# Editing an antibody against a Flavobacterium NTF2 family protein

The surface covered by this antibody Fv lies on a nuclear transport factor 2 (NTF2) family protein from Flavobacterium. It consists mostly of loops and short helical stretches, with charged side chains beside a patch of leucine and aromatic rings.

Target sequence: MKSSDTKESSIRAVLTNYFNGIYNGDVPLLQSVFYSQAIIGFDLSGETHFKTLNQYLEGVKNRKSPKELGEEFKMKIISLEIINNTAMAKVQVPIFEYDYYDFLSLIVVDGKWVISNKLASKVN

Starting antibody: VH: QVQLVQSGAEVKKPGASVKVSCKASGYTFDLYRIHWVRQAPGQGLEWMGYISFRSGKTEYNQKFKDRVTMTRDTSTSTVYMELSSLRSEDTAVYYCARDDILNVKDFYWGQGTLVTVSS VL: DVVMTQSPLSLPVTLGQPASISCRSSQSLLGTNGNNILHWFQQRPGQSPRRLIYKASNRDSGVPDRFSGSGSGTDFTLKISRVEAEDVGVYYCSQDFYGRWTFGGGTKVEIK

Backbone model:
Amino acid sequence: MKSSDTKESSIRAVLTNYFNGIYNGDVPLLQSVFYSQAIIGFDLSGETHFKTLNQYLEGVKNRKSPKELGEEFKMKIISLEIINNTAMAKVQVPIFEYDYYDFLSLIVVDGKWVISNKLASKVN
Amino acid sequence: QVQLVQSGAEVKKPGASVKVSCKASGYTFDLYRIHWVRQAPGQGLEWMGYISFRSGKTEYNQKFKDRVTMTRDTSTSTVYMELSSLRSEDTAVYYCARDDILNVKDFYWGQGTLVTVSS
Amino acid sequence: DVVMTQSPLSLPVTLGQPASISCRSSQSLLGTNGNNILHWFQQRPGQSPRRLIYKASNRDSGVPDRFSGSGSGTDFTLKISRVEAEDVGVYYCSQDFYGRWTFGGGTKVEIK
């Protein structure tokens, strides 16, 4: 039986890998934190866009990373709620001179916590 | 098709300033950096710095930090590079280059602007 | 700052023969994501520079397949498999880590 502290610790590790994956443009690391069929949605100035995980990762591959641009790492967890083997995280991802907020849904698949849904909004 | 069009050639006296413009045309987003690179006659390429078009944040080569100012006008999609206290060694072709953040394949140079500094 | 050193400075080549240009950086250009942040530019006489290769080995759009880039870390090579008359010009390597660019001194390619 996992305690909530153990679950929280595991989820925070996944979110840390998510942040490092974005910061470094590390596609294998990012792929590792997502469910393979994760739904990825974006609110870009009021327009809704959806991508498959592969489409999202292709975008990461083809863009400059925040590290390559010399941006400071400022990503953080705002809140985390855990119910059994599901979780919701609100995170802040300041990159590319935008202030992104992500809602991340997490679930256990084959004994591992993975991100099943990402909804990102660009806040000015 | 993105194009970068720079202002015309300039002749300046030592001690003066020059302001070179670089205007983007065609389909563009605002998430890019405009770099300035100069090339003195018969010499190689020398990076001067960049300005982020979205935020106006600048990063300068230390060599030019006290004499260069880069600005942008979002309403006209134009970036400016001003170099002050000109000397004969500043005679060069000044290029702008657009470096796109969201697609590394999108990279463009302006046509260059000759600045001649002579008495 | 990262220093970029090119060799040779001048490269006379027979039409149709291969050419090879070396670039060495004073620091590793290999990022944590496995990308080398090293680019190659061509400048034909009287023209603006043109990017040929980005991230060490990726050909830019419209660049002929006779151009190839290789190398990792501190040592990089641009190869032209069969030099054509239009390949005359000066070639520069560059790095752009943290958005701060430095260029090699250039290699002038000429037809013998």

Residues are numbered sequentially along each chain, without an antibody numbering scheme. Every structure and outcome here reflects a prediction of the interface, and none was measured in a lab.

At the start, heavy CDR3 lay along target N62, R63 and K64 and reached target L69 and F96. Heavy CDR1 and CDR2 covered target L69, F96, E97 and Y98, while the light chain gathered around target E68 and N24. Each step was compared with the baseline, the best design up to that point.

Step 1. Light D96Y put a tyrosine in place of an aspartate that formed a salt bridge with target K64. The calculation disfavored it. The ring packed against the lysine and light F97 gained contact with target E68, but light N33 lost its hydrogen bond to that glutamate and light Y98 left target G70. Packing was probably a poor substitute for charge pairing.

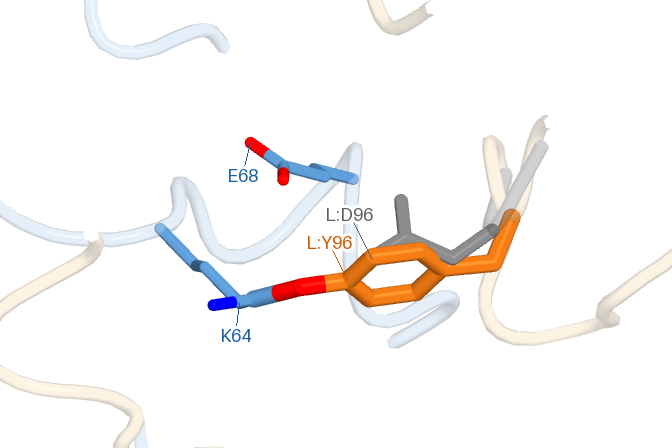
Light D96Y near target K64 and E68, with the old side chain in gray, the new one in orange and target residues in blue. Only one of the repeated predictions is pictured each time, with dashes for its possible hydrogen bonds; a bond that most other predictions lack is treated as absent in the text.

Step 2. Heavy F29K exchanged a CDR1 phenylalanine, which had no consistent contact with the target, for lysine. This was expected to enhance affinity and became the baseline. The lysine found no lasting partner in this model either, so the contacts did not explain the gain.

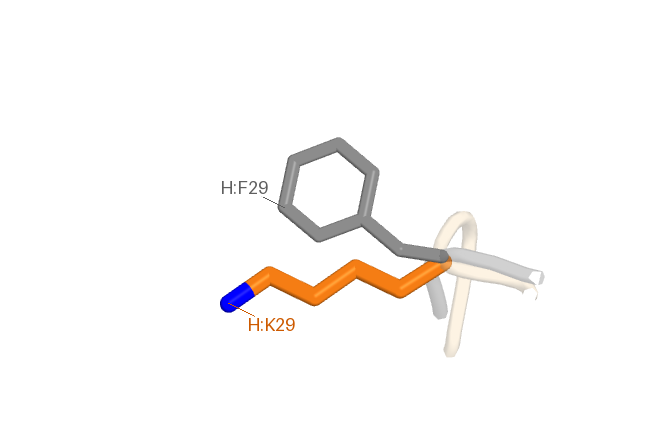
Heavy F29K, with no target residue near enough to be drawn.

Step 3. Heavy R54L came with light D96S. The arginine had rested against target E97 and Y98 and hydrogen bonded to the E97 backbone, while the aspartate had paired with target K64. The calculation strongly disfavored the combination. The antibody adopted a different pose, with heavy L54 grazing target H49 and K51 and light S96 making no regular contact. Losing polar anchors on both chains may have dislodged it, though neither edit was tested alone.

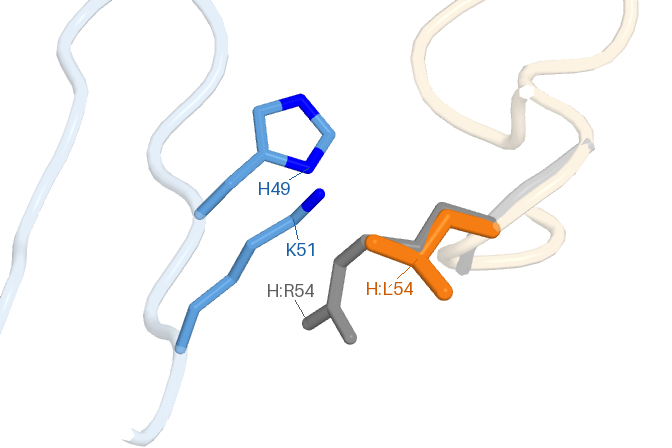
Heavy R54L near target H49 and K51, with the previous antibody superimposed on the new pose.

Step 4. Heavy D99E lengthened the other aspartate that formed a salt bridge with target K64. Predicted affinity was essentially unchanged, and the baseline stood. Glutamate kept the bridge, although heavy L31 lost its packing against target Y98. Charge seemed to matter more here than exact reach.

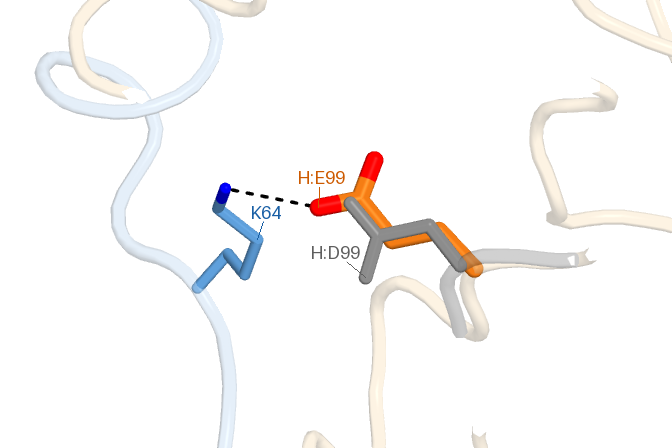
Heavy D99E beside target K64.

Step 5. Heavy R54A removed the arginine lying against target E97 and Y98. Alongside it, light Y98Q replaced a tyrosine that touched target K67 and G70 and shared a backbone hydrogen bond with target E68. The calculation had no clear preference, so neither edit was kept. Alanine only brushed the arginine's partners, while glutamine retained the backbone bond and the G70 contact. Either both edits were tolerated or one offset the other.

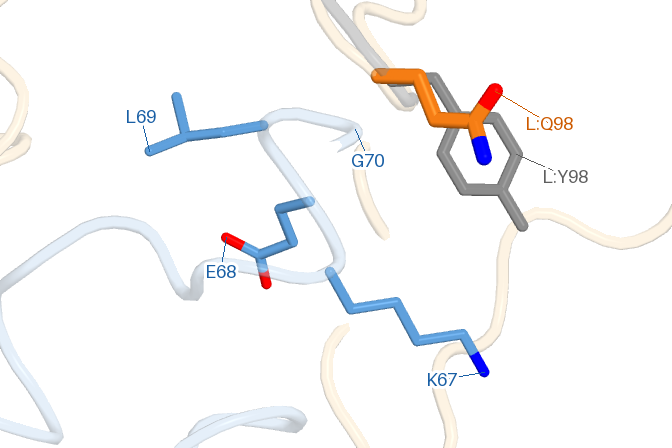
Light Y98Q with target K67, E68, L69 and G70.

Step 6. Heavy S52T added a methyl group to a CDR2 serine that hydrogen bonded to target E97. It was expected to leave affinity about the same, and serine stayed. Threonine lost the bond and only skimmed the glutamate, suggesting that this bond was dispensable, perhaps because heavy S55 could serve the same residue.

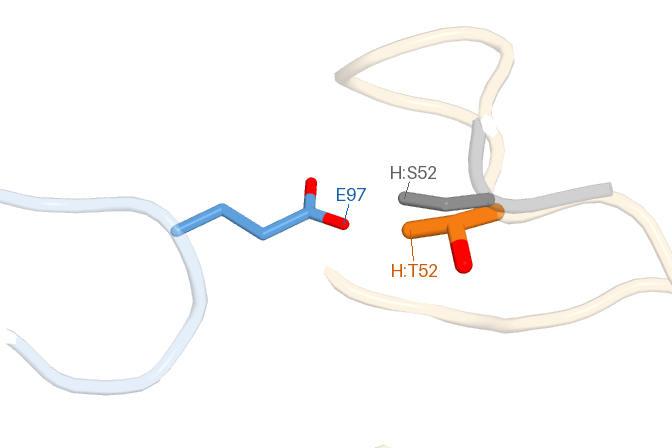
Heavy S52T next to target E97.

Step 7. Heavy D100Y placed a ring where a CDR3 aspartate had made only faint contact with target K64. The calculation neither favored nor disfavored it, leaving the baseline as it was. Tyrosine did not settle against the target, so this position apparently contributed little despite lying in a central loop.

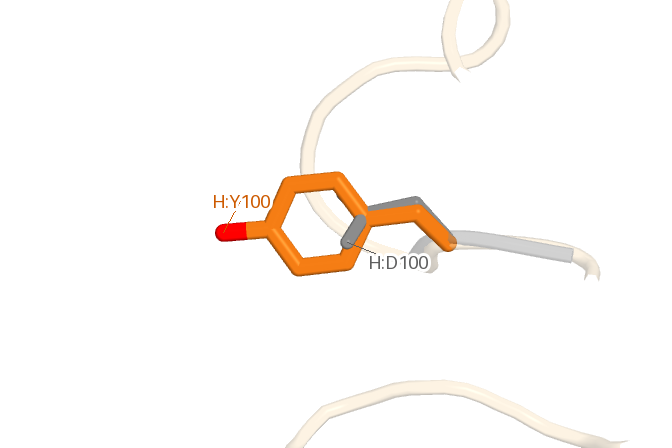
Heavy D100Y, with no target residue within drawing range.

Step 8. Light Y98E substituted glutamate for the tyrosine that lay against target K67 and G70 and bonded through its backbone to target E68. The edit was favored by the calculation and joined heavy F29K in the baseline. Of those contacts, only packing against G70 persisted in this model. An acid near target K67 may have improved the electrostatics, but no salt bridge appeared to support that idea.

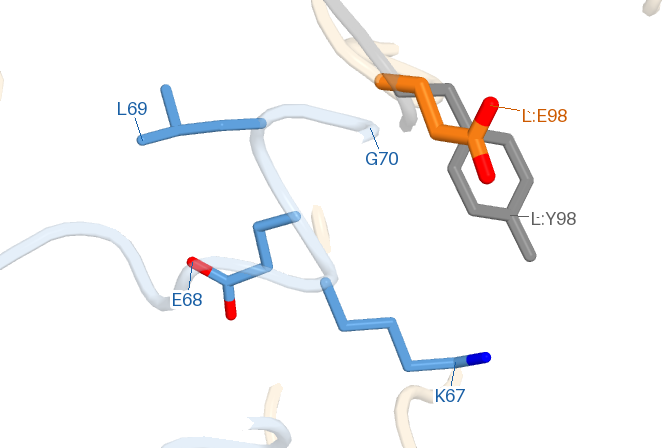
Light Y98E alongside target K67, E68, L69 and G70.

Step 9. Heavy R54S shortened the arginine at target E97 and Y98, and light I37L reshaped an isoleucine packed against target E68. Together they were expected to reduce affinity sharply. The pose changed, leaving heavy S54 at the fringe of target H49 and K51 and light L37 against target N124. Loss of the arginine may have contributed, but the paired edits and the tolerance of alanine in step 5 left the cause uncertain.

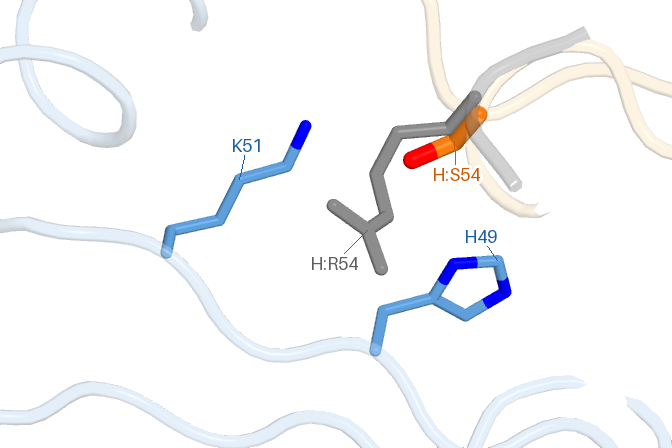
Heavy R54S near target H49 and K51, with the earlier antibody overlaid on the new pose.

Step 10. Heavy L102Q made a polar residue of the CDR3 leucine resting on target F96. The calculation disfavored the change. Glutamine made only glancing contact with target N62, R63 and F96, probably because an amide suits an aromatic surface less well than a branched hydrocarbon does.

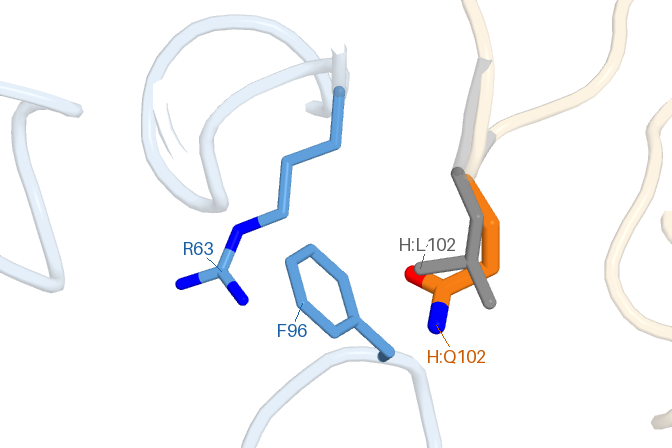
Heavy L102Q with target R63 and F96.

Step 11. Heavy Y50Q replaced a CDR2 tyrosine that just reached target L69. The edit was expected to reduce affinity. Glutamine had no stable target contact, although light G99 gained a backbone hydrogen bond to target E68. The contacts hardly accounted for the loss; the ring may have supported the neighboring antibody loops.

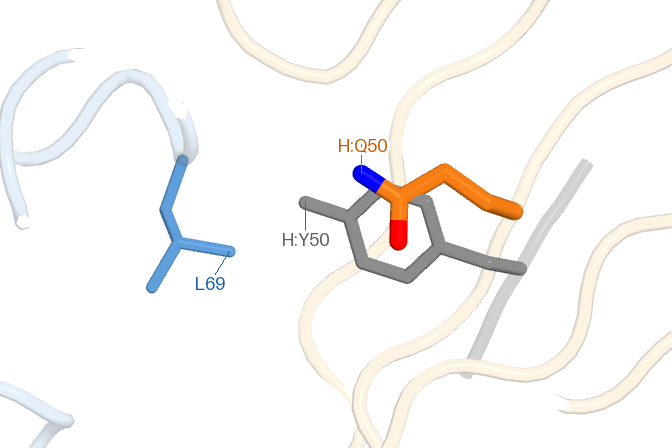
Heavy Y50Q near target L69.

Step 12. Heavy R54W put tryptophan in place of the arginine that bonded to the target E97 backbone and lay against target E97 and Y98. It was heavily disfavored by the calculation. The pose shifted, tryptophan settled against target E47 and H49, and heavy L31 and L102 both lost hold of target F96. The rigid ring system probably could not fit where the flexible arginine had.

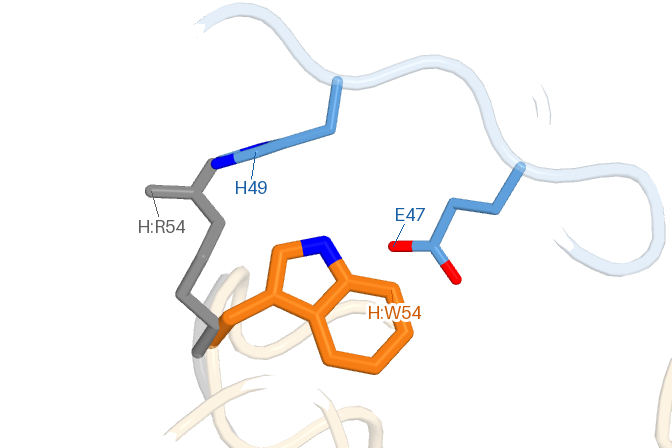
Heavy R54W with target E47 and H49, the previous antibody being aligned to the new pose.

Step 13. Heavy L102F swapped the leucine on target F96 for a larger, aromatic side chain. The calculation disfavored it. Phenylalanine still packed against F96, so no lost contact explained the result. Taken with the glutamine in step 10, it suggested that leucine's size and shape mattered as well as its hydrophobicity.

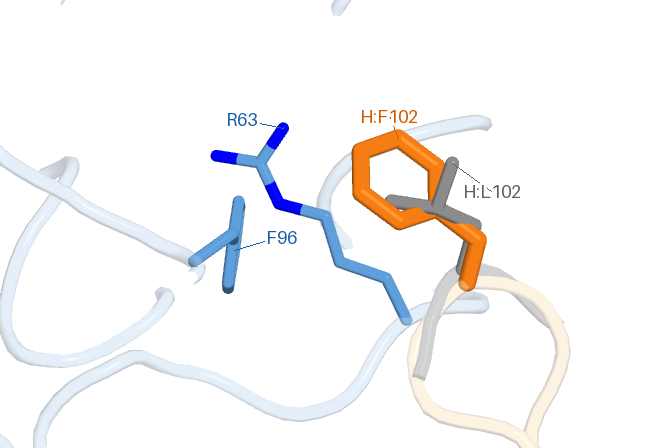
Heavy L102F beside target R63 and F96.

Step 14. Light T32S trimmed a methyl group from a CDR1 threonine that hydrogen bonded to target N24. Expected affinity held level, and the edit was not carried forward. Serine made the same bond, so the methyl group seemed to add little.

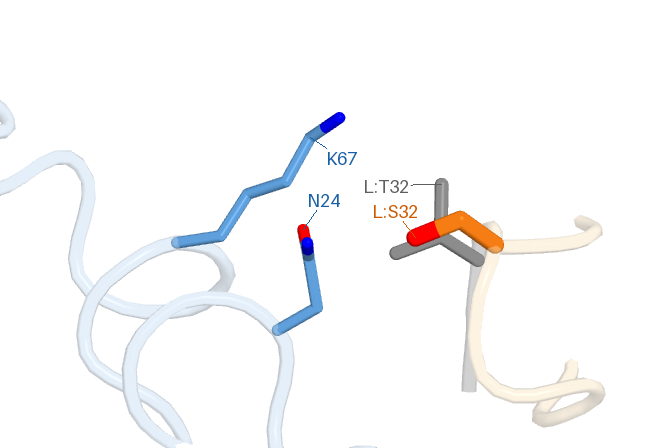
Light T32S near target N24 and K67.

Step 15. Light I37L was combined with light K55I. The isoleucine had packed against target E68, and the CDR2 lysine had lightly touched target K61 and R63. This pair was expected to reduce affinity greatly. Light L37 kept the E68 contact, whereas light I55 had no persistent partner. Removing a charged group from this polar edge was a plausible cause, but the step did not separate the edits and the contact changes were small.

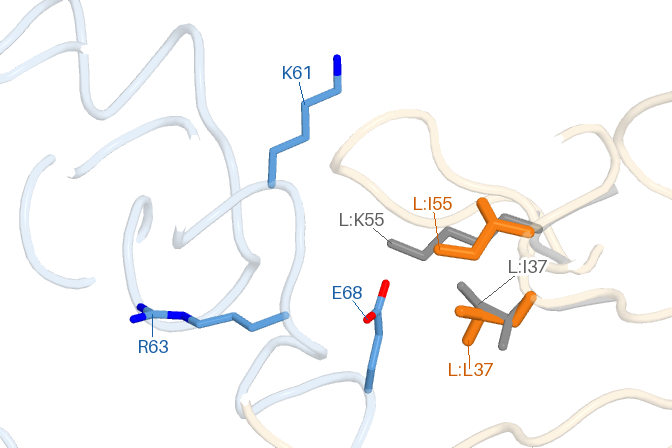
Light I37L and K55I with target K61, R63 and E68.

Step 16. Light T32D introduced an acid where threonine hydrogen bonded to target N24. The calculation was indifferent, and threonine remained. Aspartate packed against N24 and formed a salt bridge with target K67. The new bridge may simply have balanced the lost hydrogen bond and the cost of drawing a charge out of water.

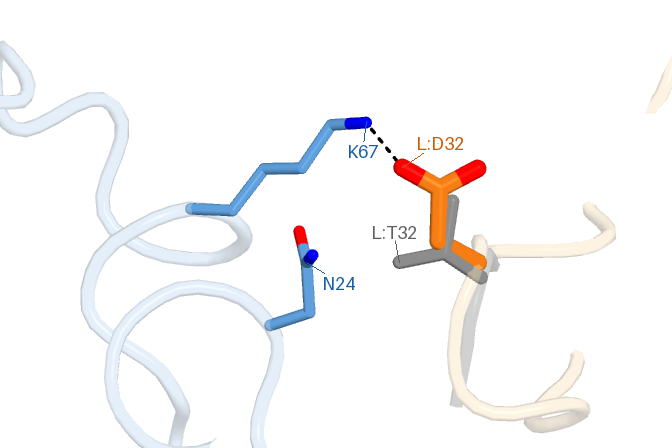
Light T32D alongside target N24 and K67.

Step 17. Heavy L31P replaced a CDR1 leucine lying on target F96 and Y98, while light I37L altered the isoleucine against target E68. The calculation favored the pair, and both entered the baseline. Proline kept only the Y98 contact, and leucine stayed on E68. That target glutamate also gained a hydrogen bond from light N35 and a backbone bond with light G99. Proline may have stiffened its loop, or leucine may have let the light chain seat better; neither could be credited alone.

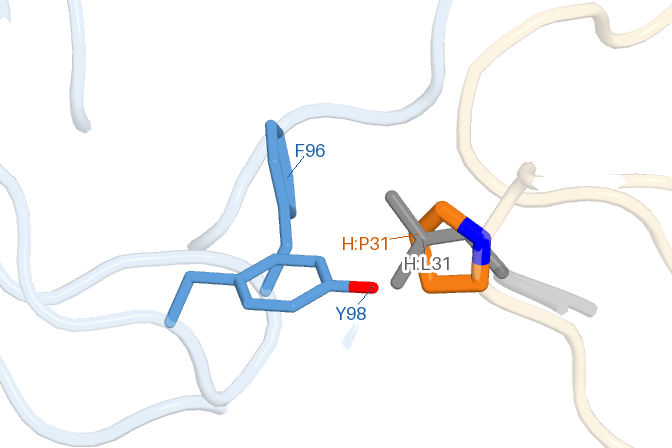
Heavy L31P next to target F96 and Y98.

The best design overall came from step 17 and carried heavy F29K and L31P with light I37L and Y98E. The calculation strongly favored it over the starting antibody and predicted its interface with confidence.

Final antibody: VH: QVQLVQSGAEVKKPGASVKVSCKASGYTKDPYRIHWVRQAPGQGLEWMGYISFRSGKTEYNQKFKDRVTMTRDTSTSTVYMELSSLRSEDTAVYYCARDDILNVKDFYWGQGTLVTVSS VL: DVVMTQSPLSLPVTLGQPASISCRSSQSLLGTNGNNLLHWFQQRPGQSPRRLIYKASNRDSGVPDRFSGSGSGTDFTLKISRVEAEDVGVYYCSQDFEGRWTFGGGTKVEIK

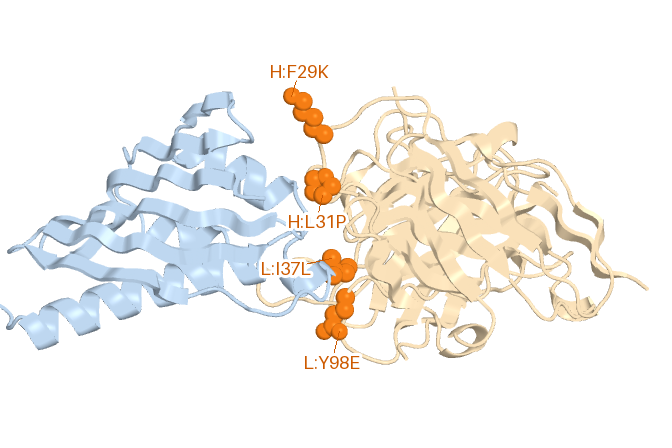
The whole final complex, with the target in pale blue, the antibody in pale orange and the side chains that differ from the start as orange spheres.

In this last model, heavy K29 formed a salt bridge with target E47, a possible benefit that had not been visible in step 2. Light K55 hydrogen bonded to the backbone of target K61, and light E98 showed the backbone bond to target E68 that had been absent in step 8.

What the predictions favored at the center of this site was acidic side chains around target K64: aspartate at light 96, and aspartate or glutamate at heavy 99. Beside them, heavy I101 and V104 bonded backbone to backbone with target K64 and N62, and heavy R33 held target L69, though these positions were never varied. Target F96 was best served by leucine at heavy 102, with both glutamine and phenylalanine disfavored.

Around that center, the preferred design met target E68 with hydrogen bonds from light N33, N35 and the light CDR3 backbone. Leucine at light 37 was favored only in company with proline at heavy 31. The calculation also preferred lysine at heavy 29 and glutamate at light 98 to the original aromatics, while light 32, heavy 52 and heavy 100 accepted the edits tried without benefit.

The predictions argued against removing the acid at light 96 or the ring at heavy 50 and, less certainly, against replacing light K55. At heavy 54, arginine was the safest match for target E97 and Y98. Alanine was tolerated in one pairing, but tryptophan alone, and leucine or serine alongside other edits, came with a displaced antibody and a large drop in predicted affinity.